# Point mutations in a minibinder against elongation factor P

The starting design was a helical minibinder of 64 residues, modelled with its second and third helices lying against a patch of strands and loops on elongation factor P. Every statement about binding below rests on a prediction, and the structures, like the outcomes, were computed rather than measured.

Target sequence: MRIYHSNNFRSGRKIIFENEPCLIESSEFVKPGKGQSFVRVKLRKLLTKQLIEKTFKSTDSLEIADIIEYTLSYLYNDGRFWYFINNNTFEELSVDEKIIGVHKKWLLEQDTCIVTLWNNQPISITPNNFVNLKVIHVQATLKGDTINTSSTKLATLSTGAIVRVPLFIQVGSLIKVDTRSGEYVSRIK

Starting binder sequence: SPVHFPIDPGASPEVRRVLEELIANPRSDEAKLKAFRLAIRFKREGNPQYPEVVRVAQEVQAQQ

Predicted starting complex, target first:
């Protein structure tokens, strides 16, 4: 069993806390004027993405989490599983819809994404930070209404994603979207 | 050790062309991409030749 001692807690390390895999996002060694030294850490639970703060004694340790990240290409889905393949080995991996979640609207066939496994089981995916998607529908704008007009409108993209865009964007446009925020970045063409 | 990549005699001309190119050029990004695109289409279509494409590609890459 591999462990990190608290004096080796560092941002980026992955550990087991309360039987869950967590990422150490920050650690701070604290030496008060009286009392024993301790380490304050911010842990990101990898299953829920919840951030928690915990304090550990200088003598504490945590088990290292068996986390593996693969960069894989998206093949297709059947509504229950999303299928990925390694471009170099051609090994296939399926990921349950519950794990894909809201990210399904950012997955384009043949695009890569990161699939994170804990103990050889998929626990999350990370789409590309930016994707280029075609606009298939735009919100109608009312002519002659100069009161309360918006400078943006809603667009429906080829994946079903709905994104607010500038008024000059039209059906057929290819736009870049930030998948982390769901926001329009720019027009590609 | 002996390596065997025989393409099923029943493979379509498209499958044969793609896999023969991959076998001849196993490190070529272009050849790998063609095989990958074929696998995607076949999986989506439910094409019965999907296992053949993946098997040959896996065997070729295992020798690299």

Binder residues Ala35, Phe36, Ala57, Gln58 and Gln61 surrounded the target's Phe90. Polar contacts tied the binder to target residues Asn88, Glu92 and Glu109. Each round made one mutation in the best design so far and was judged against that design.

## Round 1: p.Ile40Ser

Ile40, on the binder's second helix, rested against target residues Leu75, Glu109 and Gln110. With serine in its place, the design was predicted to bind far better, and the mutation was carried forward. Ser40 only grazed Leu75 and Glu109, so added contacts did not explain the gain. A bulky hydrophobic group may have fitted poorly against this partly polar patch.

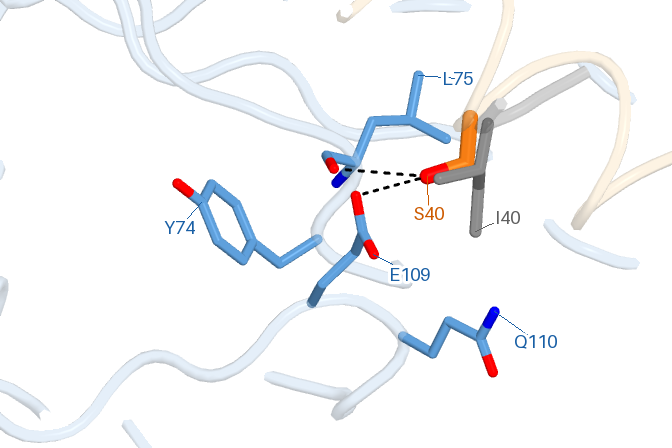
The p.Ile40Ser site, with the old side chain in gray, the new one in orange and target Tyr74, Leu75, Glu109 and Gln110 in blue. These views use one predicted model apiece and draw its polar contacts as dashes; the description keeps to bonds found in a majority of the models.

## Round 2: p.Lys32Gln

The binder's Lys32, also on the second helix, formed a hydrogen bond with Asn88 in a target loop. Glutamine was predicted to be very harmful. No reliable binding arrangement emerged, but the shorter, neutral amide may have lacked the reach or charge that suited this loop.

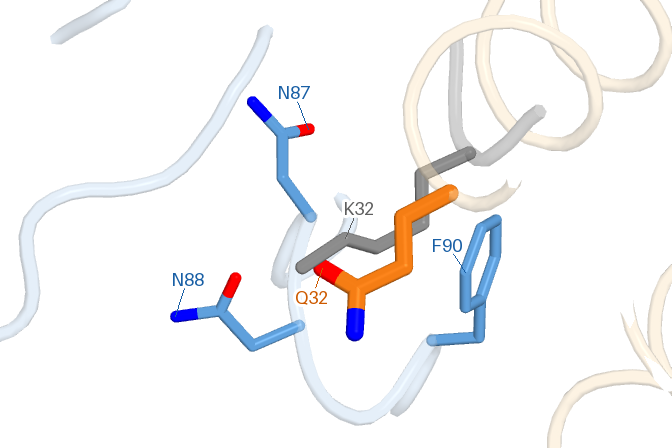
Mutation p.Lys32Gln beside target Asn87, Asn88 and Phe90.

## Round 3: p.Lys43Trp

Further along that helix, Lys43 lay against the target's Tyr76 and Tyr83 and formed a salt bridge with its Glu92. Tryptophan made a far poorer predicted binder, which could not be placed on the target with confidence. A rigid, uncharged ring was probably a poor substitute for a slender chain with a charged tip.

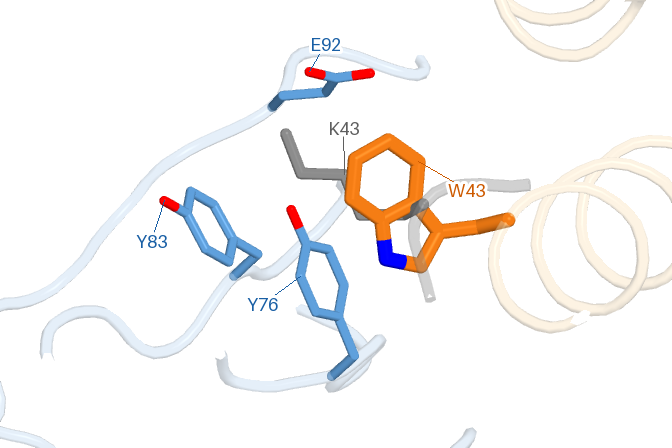
Mutation p.Lys43Trp with target Tyr76, Tyr83 and Glu92.

## Round 4: p.Ala57Val

Ala57, on the binder's third helix, touched the ring of target Phe90. The valine variant was predicted to bind much worse. Its position on the target was uncertain; one plausible reading was that the space beside the ring admitted a methyl group but not a branched side chain.

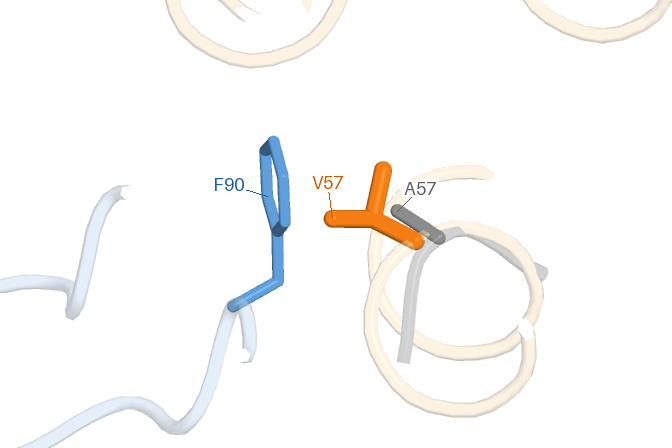
Mutation p.Ala57Val, overlaid on the earlier design's pose, next to target Phe90.

## Round 5: p.Lys43Arg

Arginine retained the positive charge of binder Lys43, which contacted target Tyr76, Tyr83 and Glu92. The exchange was predicted to be harmful. Arg43 kept only the contact with Tyr76, suggesting that charge alone was insufficient and that the broad guanidinium group fitted less well than lysine's amine.

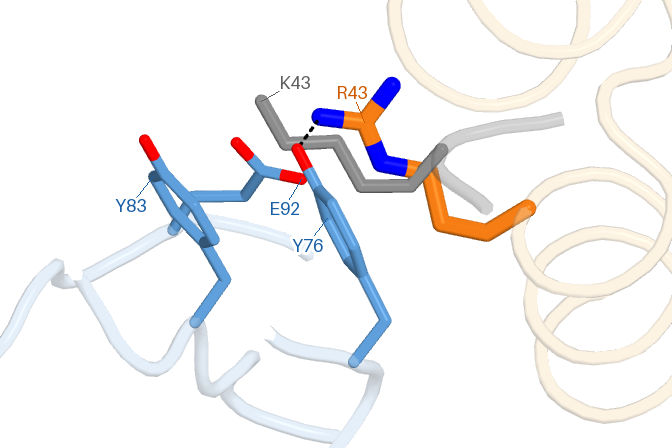
Target Tyr76, Tyr83 and Glu92 around p.Lys43Arg.

## Round 6: p.Lys43Asn

The same lysine, spanning the two target tyrosines and Glu92, was next changed to asparagine. The result was a much poorer predicted binder. Asn43 merely brushed target Leu75 and Tyr76, and the binder's Arg44 lost its own contact with Tyr76. Together, the three substitutions implied that this site favored lysine's combination of length, narrow shape and charge.

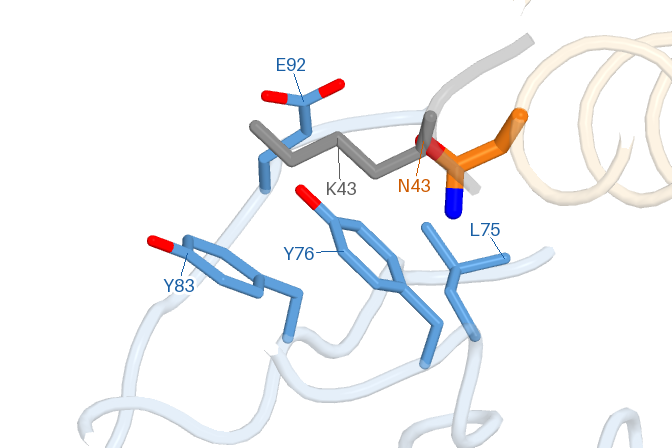
Mutation p.Lys43Asn with target Leu75, Tyr76, Tyr83 and Glu92.

## Round 7: p.Arg37Gly

Arg37, in the binder's second helix, made only glancing contact with target Gln110. Glycine here was predicted to be very harmful and left no dependable model of the complex. So slight a contact hardly explained the loss; more likely, glycine's flexible backbone destabilized the helix.

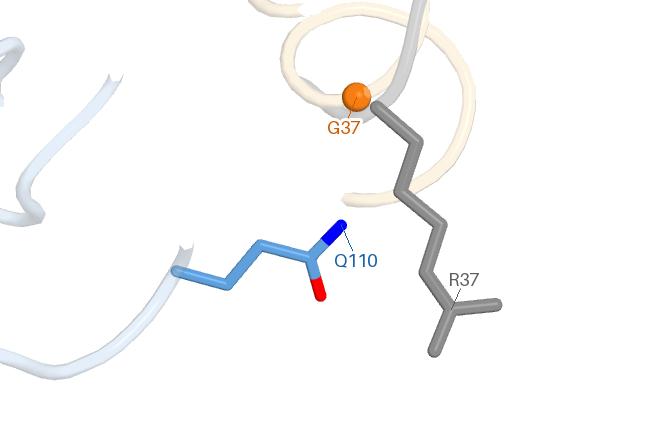
Mutation p.Arg37Gly, superimposed on the earlier design's pose, near target Gln110.

## Round 8: p.Lys32Leu

Leucine replaced binder Lys32, the hydrogen-bond partner of target Asn88. This variant was predicted to bind far worse, and its placement was unresolved. Leucine's side chain cannot form hydrogen bonds, and since polar glutamine had also fared badly, the long, charged lysine itself seemed to matter.

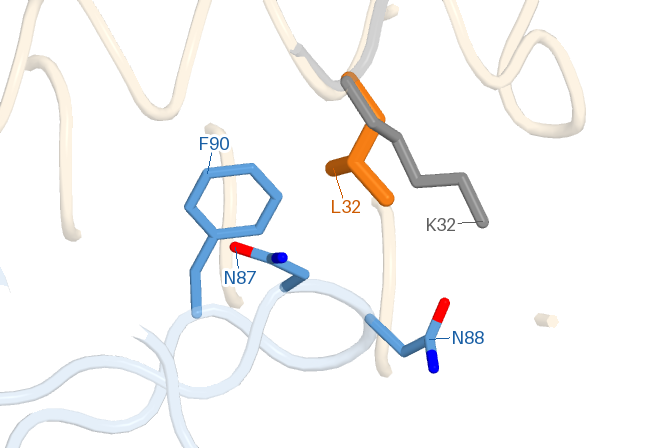
Mutation p.Lys32Leu, laid onto the earlier design's pose, with target Asn87, Asn88 and Phe90.

## Round 9: p.Phe36Lys

In the best design so far, Phe36 on the second helix covered target Ser73, Leu75, Ile85 and Gln110. Lysine gave a far poorer predicted binder. Lys36 touched target Ile85 and Phe90 and hydrogen-bonded to Asn87, while binder Tyr50 stopped packing against target Glu92. The new bond probably did not repay the cost of placing a charge against hydrophobic residues.

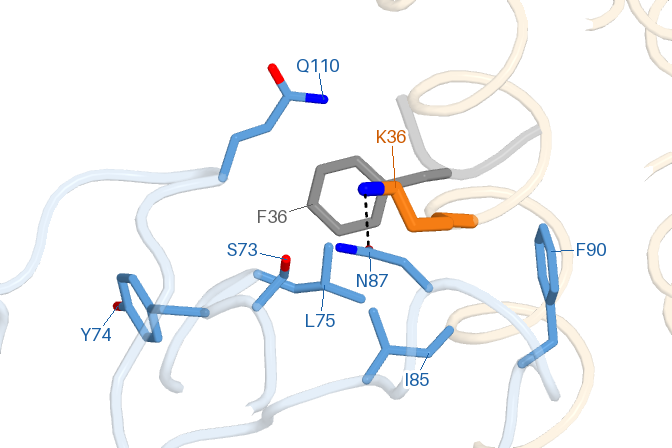
Mutation p.Phe36Lys among target Ser73, Leu75, Ile85, Asn87, Phe90 and Gln110.

## Round 10: p.Arg37Thr

Binder Arg37, at the fringe of target Gln110, was changed to threonine. The mutation was predicted to be harmless but offered no clear gain, so arginine stayed. Thr37 touched Gln110 just as lightly, supporting the idea that glycine's penalty arose in the backbone.

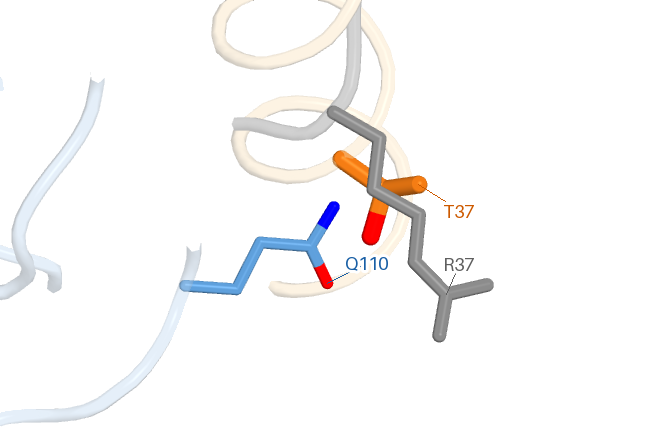
Mutation p.Arg37Thr beside target Gln110.

## Round 11: p.Tyr50Asn

Tyr50, on the binder's third helix, both leaned on target Glu92 and hydrogen-bonded to it. With asparagine, the design was predicted to bind much worse. No trustworthy pose was obtained, but asparagine was presumably too short to reproduce the bond and had no ring to supply the packing.

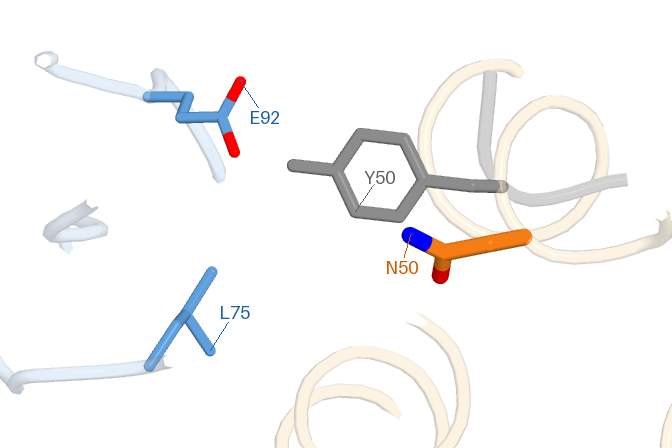
Mutation p.Tyr50Asn with target Leu75 and Glu92.

## Round 12: p.Ala39Leu

Ala39, on the binder's second helix, had no consistent contact with the target. Leucine was predicted to be helpful and joined Ser40 in the best design so far. Leu39 reached target Phe90, and binder Val54 gained a contact with target Glu92, although binder Lys43 lost its salt bridge to that residue. The extra packing apparently outweighed this loss, suggesting that Lys43 was valuable for more than its ion pair.

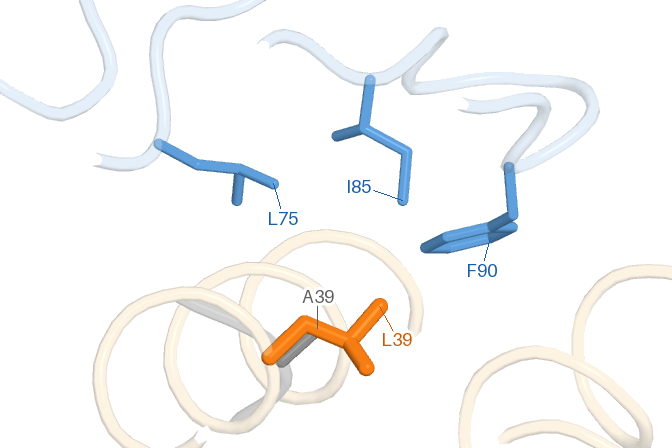
Target Leu75, Ile85 and Phe90 around p.Ala39Leu.

## Round 13: p.Lys32Tyr

Binder Lys32 now rested on target Phe90 as well as bonding to Asn88. Tyrosine was predicted to be very harmful. It kept the Phe90 contact but not the hydrogen bond. Packing was also lost between binder Ala35 and target Phe90, and between binder Tyr50 and Val54 and target Glu92. As with glutamine and leucine, removing lysine's amine was a likely cause, and the ring may also have shifted the binder.

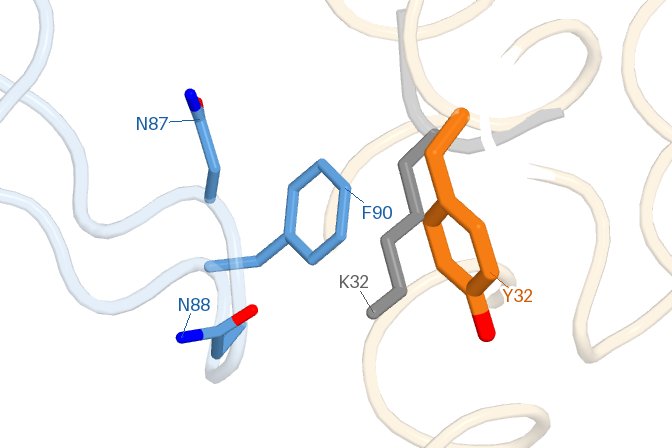
Mutation p.Lys32Tyr near target Asn87, Asn88 and Phe90.

## Round 14: p.Phe36Val

At this stage, binder Phe36 contacted target Ser73, Tyr74, Leu75, Ile85 and Gln110. Valine produced a better predicted binder and was retained. Val36 sat against target Ile85, Asn87 and Phe90, and Leu22 on the binder's first helix also reached Phe90. Lysine had met the same three target residues in an earlier background, so valine's advantage probably lay in being compact and nonpolar, perhaps letting the binder close around Phe90.

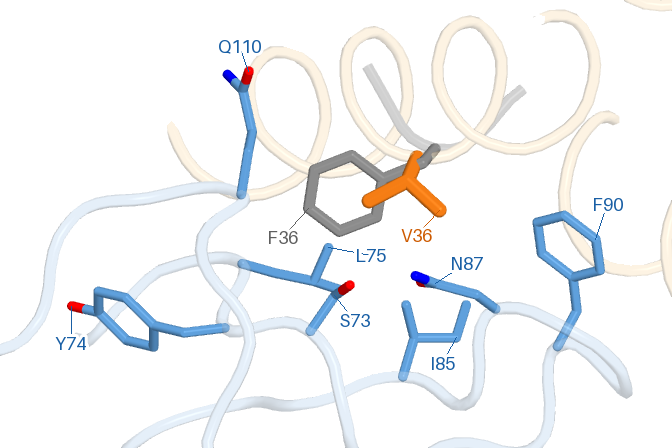
Mutation p.Phe36Val among target Ser73, Tyr74, Leu75, Ile85, Asn87, Phe90 and Gln110.

## Round 15: p.Arg37Ala

Binder Arg37 had by now settled against target Gln110. Shortening it to alanine left predicted binding about the same, and the mutation was not kept. Ala37 scarcely reached Gln110, so that contact seemed to contribute little. Tolerance of alanine, which favors helices, again pointed to a backbone effect for glycine.

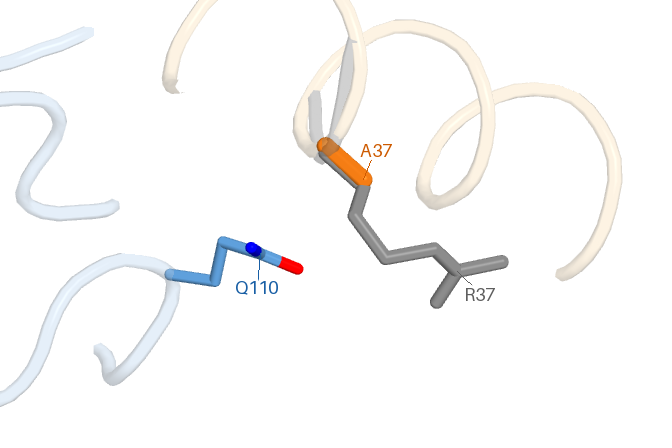
Mutation p.Arg37Ala next to target Gln110.

## The design with p.Phe36Val, p.Ala39Leu and p.Ile40Ser

The best design of the series came from round 14. It combined these three mutations and was predicted to bind far better than the starting design.

Final binder sequence: SPVHFPIDPGASPEVRRVLEELIANPRSDEAKLKAVRLLSRFKREGNPQYPEVVRVAQEVQAQQ

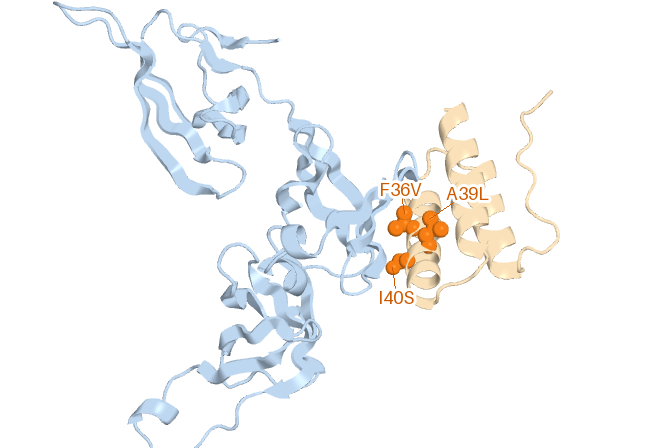
The whole final complex, with the target in pale blue, the binder in pale orange and the side chains that differ from the start as orange spheres.

The predictions favored a binder that enclosed the target's Phe90 with nonpolar side chains of well-matched size: compact valine at position 36, longer leucine at 39 and small alanine at 57. Binder Leu22, Ala35, Gln58 and Gln61 also lined this enclosure but were never varied. Position 40 favored small, polar serine over isoleucine, and in the final model Ser40 hydrogen-bonded to target Glu109 and the backbone of Leu75.

Around this center, the preferred binder residues were Lys32 facing target Asn88, Lys43 lying along target Tyr76 and Tyr83, and Tyr50 meeting target Glu92. Binder position 37 accepted arginine, threonine or alanine. The changes to avoid, according to the predictions, were replacing either lysine (even with arginine at 43), shortening Tyr50, placing a positive charge at 36, adding bulk at 57 and introducing glycine at 37.